The target was profilin from Aspergillaceae.

Target sequence: MGAHSAVWQQYVDSSLMGSGQFDKAAILSPDFSGVEASSPGFTISPQEIQGIGSAFGDSTWAMQNGVTIGGEKFLAIKADDQSVYGKKGKEGVVIVRTPSCIMIGHHTEAVQTTNAAAAIEKVGDYLRGGK

Starting minibinder sequence: RSRRERYADDFIELLEDDDVPLESLVQVVLELPAGDFDYLRREMQRRAGELSPAARRRMRAAFREAARRQ

In silico complex, binder last:
């Protein structure tokens, strides 16, 4: 893990996992080329990363296909150029794209997607310079 | 099993989840290609008995609003 990945690991551990909203979190490179950091055991395959990239590029594709993360399919309930939210029962994923990274948070059924989204969007706003 | 059949099952799951806002349900419907839109609408009508009363109200509201925006 290089110095860049070490910085992203701090974001995963403190900003995402530390929010209390997520049981698993990860950060991808902004070009969807790989995982920069992840919580322990949260494995995201290259095929899954490709699907996330497709969802950001095409909201119709996202709604038809969802995203698969950690081997589980989540139905896209929001997809635009900055955010993709997905649901699987009461569990969900919230994915936020910034110029510097893609952040992924998974929440359990104990957490509401709206609260999880608010937490990760705040981190995204910070990374974008406080928009 | 086809993409649209799997999608109908997933949409029912979303309708029953009160954590999913009505606007998200509307966007799901609006993003479907026209053929898949018609399929989902007919399938939801056929399967309405599987839904709770609240989910049926949300279904009708979502399709009504999607139609209004088209």
């Amino acid at each position: 893990m290089g110095a860049h990945s070490a910085v992203w690991q701090q974001y995963v551990d403190s900003s995402l996992m530390g929010s209390g909203q997520f049981d698993k979190a990860a950060i991808l490179s902004p070009d969807f080329s790989g995982v920069e950091a992840s919580s322990p055991g949260f494995t995201i395959s290259p095929q899954e990363i490709q699907g996330i990239g497709s969802a950001f590029g095409d909201s119709t594709w996202a709604m038809q296909n969802g995203v698969t993360i950690g081997g589980e399919k989540f139905l896209a309930i929001k997809a635009d150029d900055q955010s993709v939210y997905g649901k699987k029962g009461k569990e969900g994923v919230v994915i936020v794209r910034t110029p510097s990274c893609i952040m992924i948070g998974h929440h359990t059924e104990a957490v509401q997607t709206t609260n999880a989204a608010a937490a990760i969007e705040k981190v995204g706003d910070y990374l974008r310079g406080g928009k | 099993r086809s993409r649209r059949e799997r999608y109908a099952d997933d949409f029912i799951e979303l309708l029953e989840d009160d954590d999913v806002p009505l606007e998200s349900l509307v966007q799901v419907v609006l993003e479907l290609p026209a053929g898949d839109f018609d399929y989902l609408r007919r399938e939801m009508q056929r399967r309405a008995g599987e839904l709770s009363p609240a989910a049926r109200r949300r279904m009708r509201a979502a399709f009504r609003e999607a139609a209004r925006r088209q």

All structures and effects on binding described here are a prediction model's best guesses, not measurements.

## Trial 1: E13, L14 and D18

For the binder substitutions E13→Q, L14→G and D18→A, the model expected binding to fall. Neither this variant nor the starting design could be placed reliably on the target, so no contacts explained the result. Glycine may have loosened the first helix, which held positions 13 and 14. The starting design remained the running best.

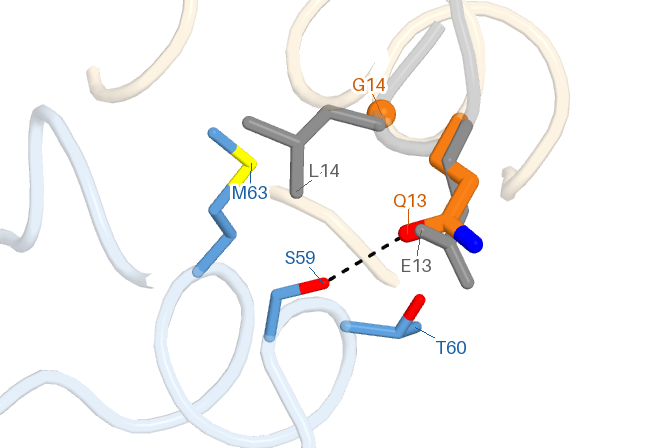
E13→Q and L14→G near target S59, T60 and M63, with the old binder laid onto the new pose, old side chains in gray, new ones in orange and target residues in blue. These views use one predicted model apiece and draw its polar contacts as dashes; the text goes by what most predictions agree on, which may be fewer bonds.

## Trial 2: Y7

With Y7→K made, the binder was predicted to bind better. It now had a well-defined position, in which the lysine on its first helix hydrogen-bonded to the backbone of target M63. A flexible side chain ending in an amine plausibly suited an exposed backbone carbonyl. This variant became the running best.

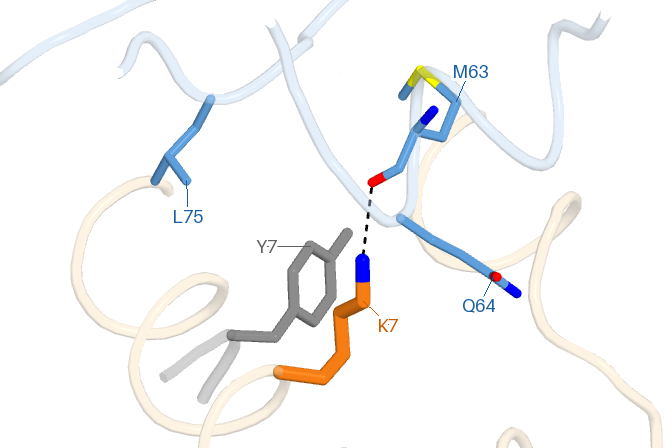
Y7→K beside target M63, Q64 and L75.

## Trial 3: D19, V28 and E31

When the binder took on D19→P, V28→A and E31→V, the result was a large loss of predicted binding. In the loop after the first helix, D19 had formed salt bridges with target K87 and K90. On the second helix, V28 and E31 had rested against target M63, and E31 had also hydrogen-bonded to target T60. The variant had no dependable placement, perhaps because it shed both charged and hydrophobic contacts, and it was dropped.

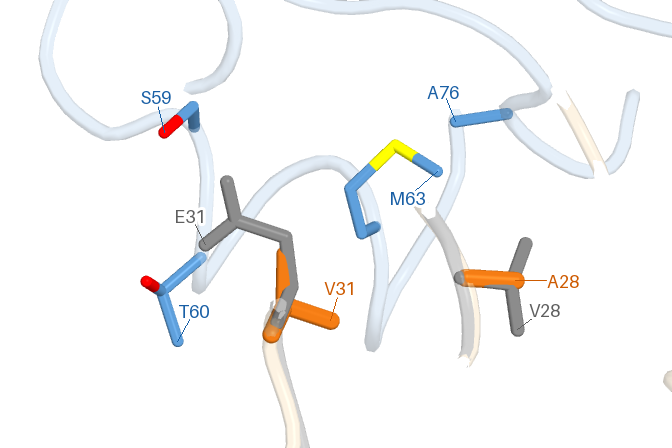
E31→V and V28→A near target S59, T60, M63 and A76, with the variant laid onto the earlier design's pose.

## Trial 4: V28, E31 and L32

The computed effect of V28→I, E31→S and L32→R on binding was strongly positive. Within the second helix, I28 kept the contact with target M63 using a larger hydrophobic side chain. S31 gave up the glutamate's contacts but hydrogen-bonded through its backbone to target Q64, and R32 grazed target M63 and Q64, whereas leucine had made no lasting contact. Binder D19 also gained a hydrogen bond to target T114. No single substitution could be credited, and all three entered the running best.

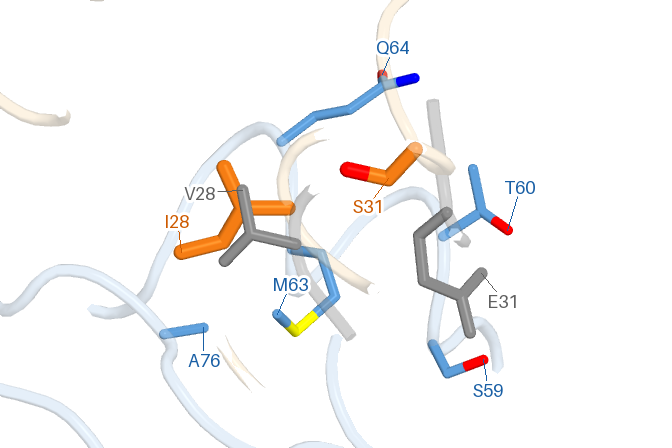
E31→S and V28→I beside target S59, T60, M63, Q64 and A76.

## Trial 5: K7, D17 and D19

For K7→Q, D17→W and D19→Y, the model expected binding to fall sharply. Binder D17 had formed salt bridges with target K87 and K90, while D19 had paired with target K87 and hydrogen-bonded to target T113 and T114. Binder K7 had bonded to the backbone of target Q64. The variant could not be positioned with confidence, probably in part because bulky, neutral rings could not replace small acids facing lysines.

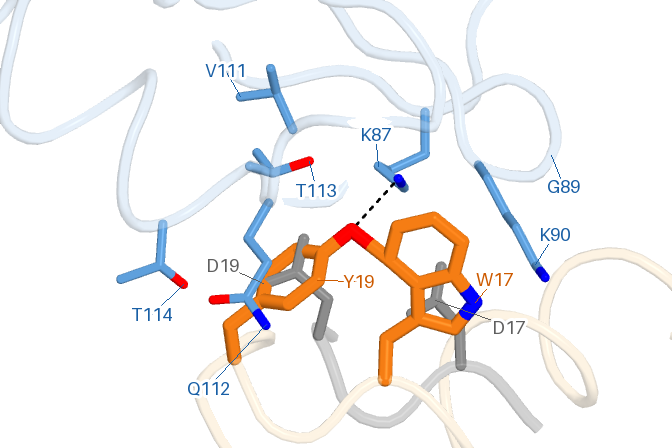
D19→Y and D17→W among target K87, K90, Q112, T113 and T114.

## Trial 6: S31, A34 and R46

With S31→E, A34→G and R46→A made, the binder was predicted to bind much worse. E31 recovered its contacts with target T60 and M63, but the backbone bond to target Q64 disappeared, as did the bond from binder D19 to target T114. Binder positions 34 and 46 had no consistent partner before or after, though glycine may have weakened the second helix. The running best was unchanged.

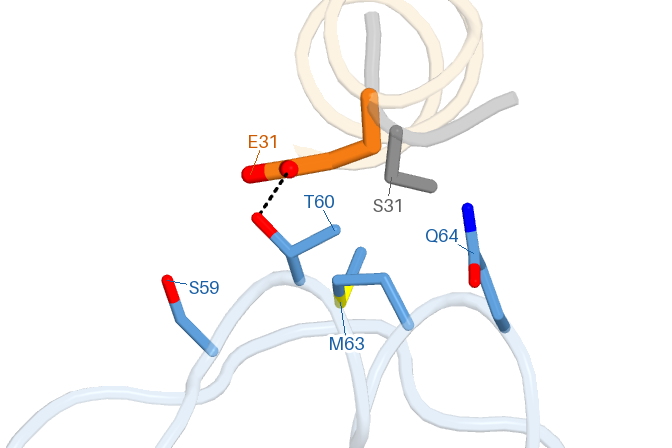
S31→E beside target S59, T60, M63 and Q64.

## Trial 7: L14, S31 and P33

When the binder took on L14→V, S31→N and P33→L, the result was a steep drop in modelled binding. Binder L14 had nestled against target L75 and I77, while S31 and P33 had both met target Q64. The shorter valine might have covered that hydrophobic pair poorly, but the variant's placement was uncertain and the three effects could not be separated.

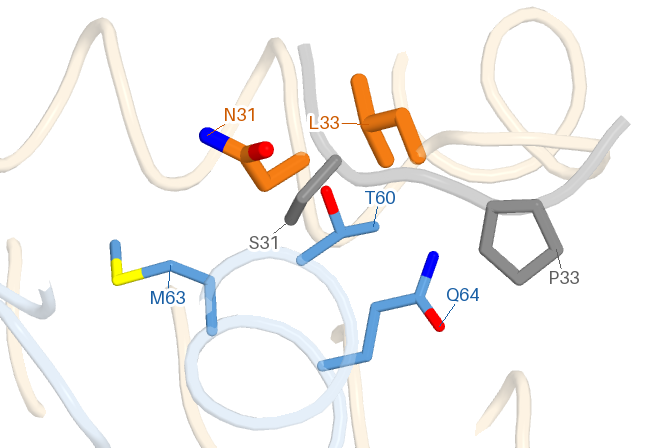
S31→N and P33→L near target T60, M63 and Q64.

## Trial 8: K7, D19 and R32

The predicted effect of K7→R, D19→L and R32→M on binding was strongly negative. No trustworthy arrangement of the complex emerged. Arginine preserved the charge at binder position 7, and R32 had only brushed the target. D19→L was therefore the likeliest cause, since leucine's side chain could form neither the salt bridge to target K87 nor the hydrogen bonds to target T113 and T114.

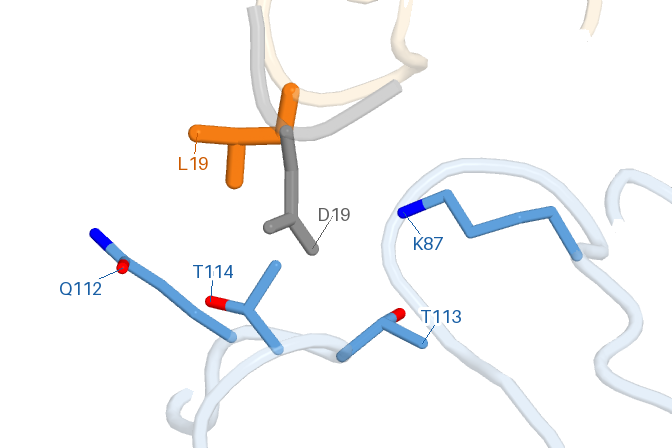
D19→L among target K87, Q112, T113 and T114.

## Trial 9: R3, D19 and S24

For R3→T, D19→K and S24→F, the model expected binding to fall a long way. Binder R3 had lacked a regular partner, but S24, on the second helix, had sat against target I77 and hydrogen-bonded to its backbone. Phenylalanine removed that hydroxyl and added bulk, while lysine at binder position 19 would likely repel target K87. Either could explain why the variant found no settled position.

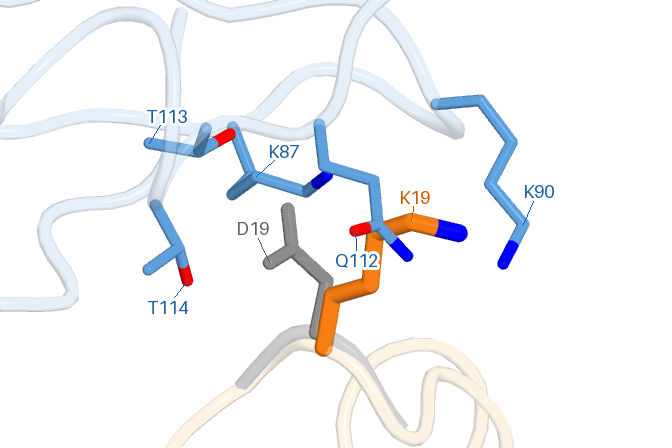
D19→K near target K87, K90, Q112, T113 and T114, with the variant laid onto the earlier design's pose.

## Trial 10: L14

With L14→I alone, the binder was predicted to bind much worse. Leucine had touched target L75 and I77, whereas isoleucine touched target L75 and K87. Nearby, binder D10 lost its contact with target L75, and binder E13 lost its hydrogen bond to the backbone of target G89. The two side chains are the same size, so shape was the probable cause: branching next to the backbone may have changed how the first helix lay. The running best kept leucine.

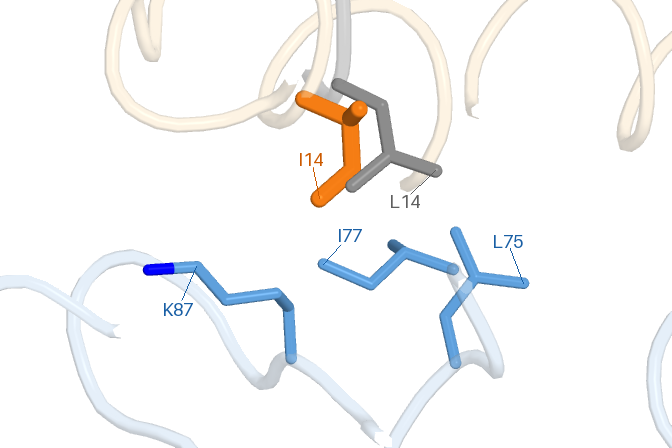
L14→I beside target L75, I77 and K87.

## Trial 11: D10, S24 and P33

When the binder took on D10→F, S24→M and P33→Y, the result was a heavy loss of computed binding. The old residues had lain against target L75, I77 and Q64, respectively, and with their larger replacements the binder could not be reliably placed. Like phenylalanine earlier, methionine at position 24 had no hydroxyl for the backbone of target I77, which hinted that a small polar residue belonged there.

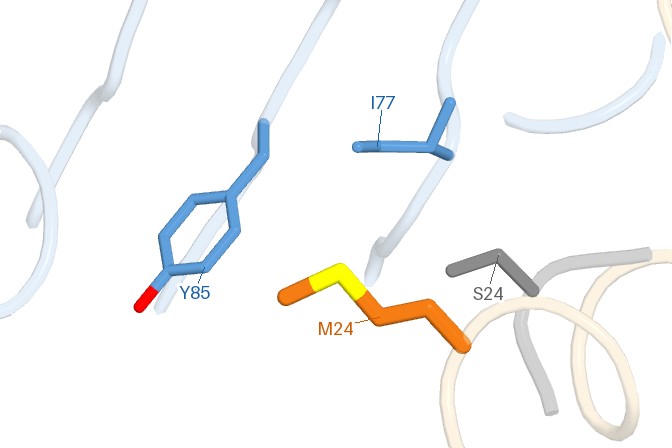
S24→M beside target I77 and Y85.

## Trial 12: D17, Q27 and I28

The modelled effect of D17→E, Q27→Y and I28→T on binding was strongly negative. The variant's position was too uncertain to show why. Glutamate kept the charge that had paired with target K87 and K90 but altered its reach. Threonine made binder position 28 more polar where it had met target M63, and tyrosine added bulk where binder Q27 had skimmed that same methionine.

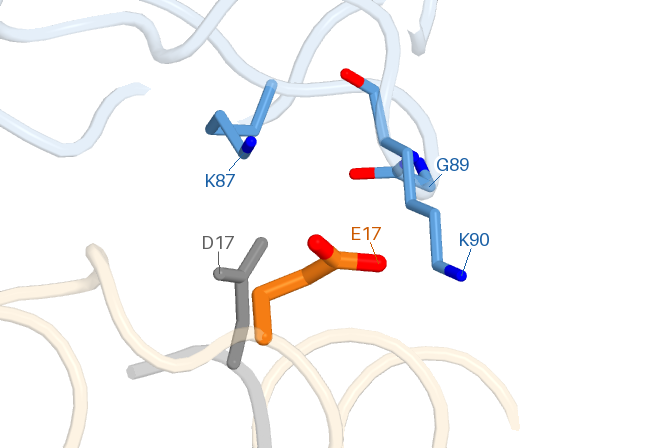
D17→E near target K87, G89 and K90.

## Trial 13: R3, E13 and S31

For R3→K, E13→K and S31→T, the model expected binding to hold about level. Binder T31 kept the backbone bond to target Q64 and added contact with target T60 and M63. Binder position 13 lost its bond to target G89, V20 parted from target I77, and position 3 still had no regular partner. These gains and losses may have been minor or may have cancelled. The substitutions were not carried forward.

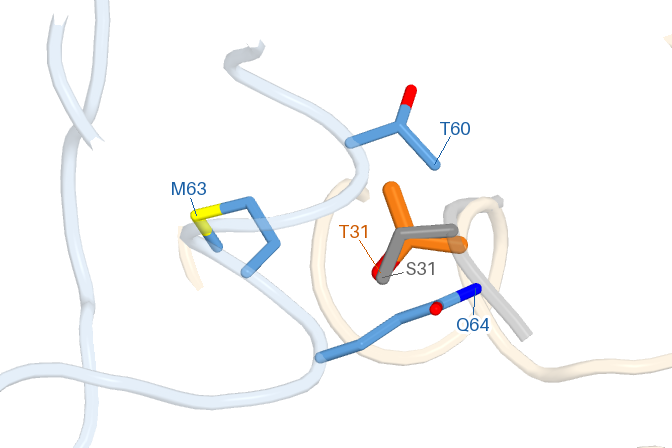
S31→T beside target T60, M63 and Q64.

## Trial 14: D17

With D17→S alone, the binder was predicted to bind far less well. The salt bridges to target K87 and K90 vanished, leaving serine in faint contact with target K87 and G89. Binder D19 also lost hydrogen bonds to target T113 and T114, suggesting that D17 had helped to position the whole loop. New contacts, including a salt bridge from binder D10 to target K73, did not compensate, and D17 stayed.

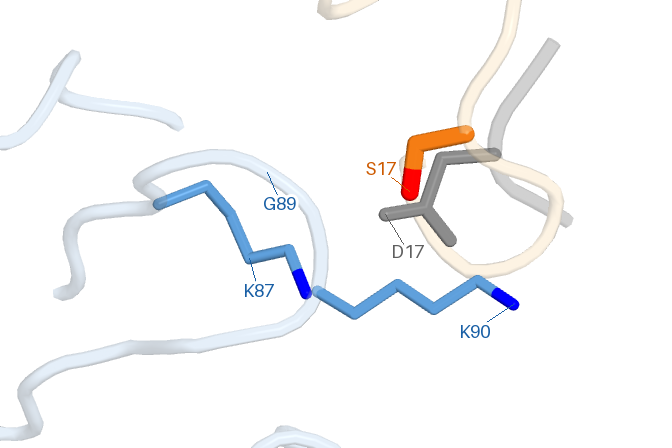
D17→S near target K87, G89 and K90.

## Trial 15: D10, S31 and P33

When the binder took on D10→E, S31→E and P33→L, the result was an improvement in predicted binding. E31 hydrogen-bonded to target S59 and T60, lay against target M63 and, unlike in trial 6, kept the backbone bond to target Q64. Binder Q27 settled against target M63 and bonded to the backbone of target A79, while I28 reached target I77.

In exchange, binder L33 lost proline's contact with target Q64, and the first helix loosened its hold: E10 only grazed target L75, K7 and E13 lost their hydrogen bonds, and L14 left target I77. A better-seated second helix apparently outweighed these losses. S31→E and P33→L had each appeared in a poorer variant, so the accompanying substitutions evidently mattered. This design became the running best.

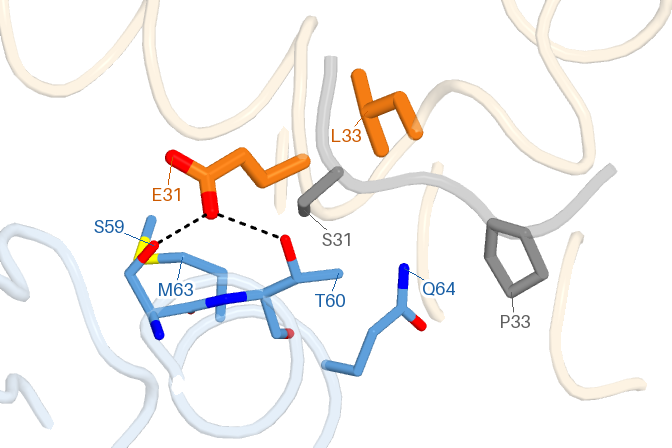
S31→E and P33→L beside target S59, T60, M63 and Q64.

## Trial 16: E31, A34 and R42

The computed effect of E31→H, A34→G and R42→E on binding was strongly negative. Histidine still met target T60, M63 and Q64 but no longer reached target S59. Binder Q27 and I28 lost their recent gains, although E13 and L14 recovered their earlier contacts. Binder positions 34 and 42 had no lasting contacts in either design. As in trial 6, glycine may have unsettled the second helix, but it was never tested alone.

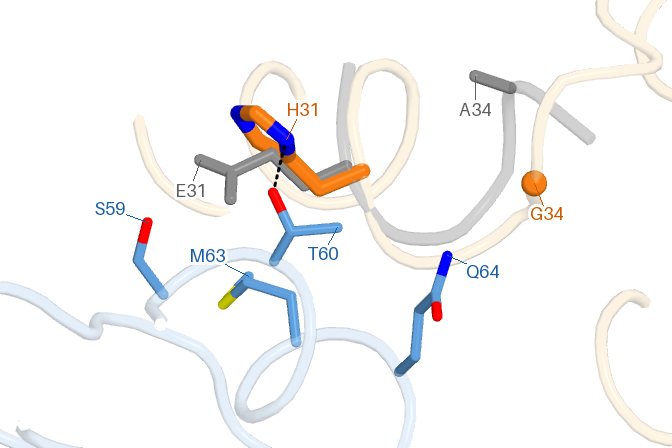
E31→H and A34→G near target S59, T60, M63 and Q64.

## The overall best design

The design from trial 15 finished best, with predicted binding far better than at the start and a confidently modelled interface. It carried Y7→K, D10→E, V28→I, L32→R and P33→L, and position 31 had returned to its original glutamate.

Final sequence: RSRRERKADEFIELLEDDDVPLESLVQIVLERLAGDFDYLRREMQRRAGELSPAARRRMRAAFREAARRQ

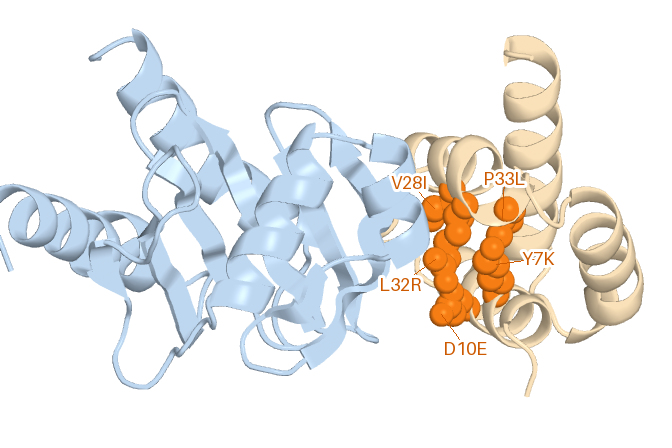
The whole final complex, with the target in pale blue, the binder in pale orange and side chains that differ from the start as orange spheres.

Against this profilin, the predictions favored an acidic binder loop, with D17 facing target K87 and K90, and D19 linking target K87 to T113 and T114. They also favored well-fitted hydrophobic side chains, with L14 on target L75, V20 against target K87, and I28 on target M63 and I77.

Along the binder's second helix, the favored design supplied hydrogen bonds: a small S24 to the backbone of target I77, Q27 to that of target A79, E31 to target S59 and T60, and a long R32 to the backbone of target M63 and Q64. Lysine was preferred to tyrosine at binder position 7, although its hydrogen bond did not persist.

The clearest things to avoid, each tested alone, were isoleucine at binder position 14 and serine in place of D17. Less directly, the predictions from combined substitutions argued against replacing D19, enlarging S24, putting a small or polar residue at position 28, or introducing glycine into the helices.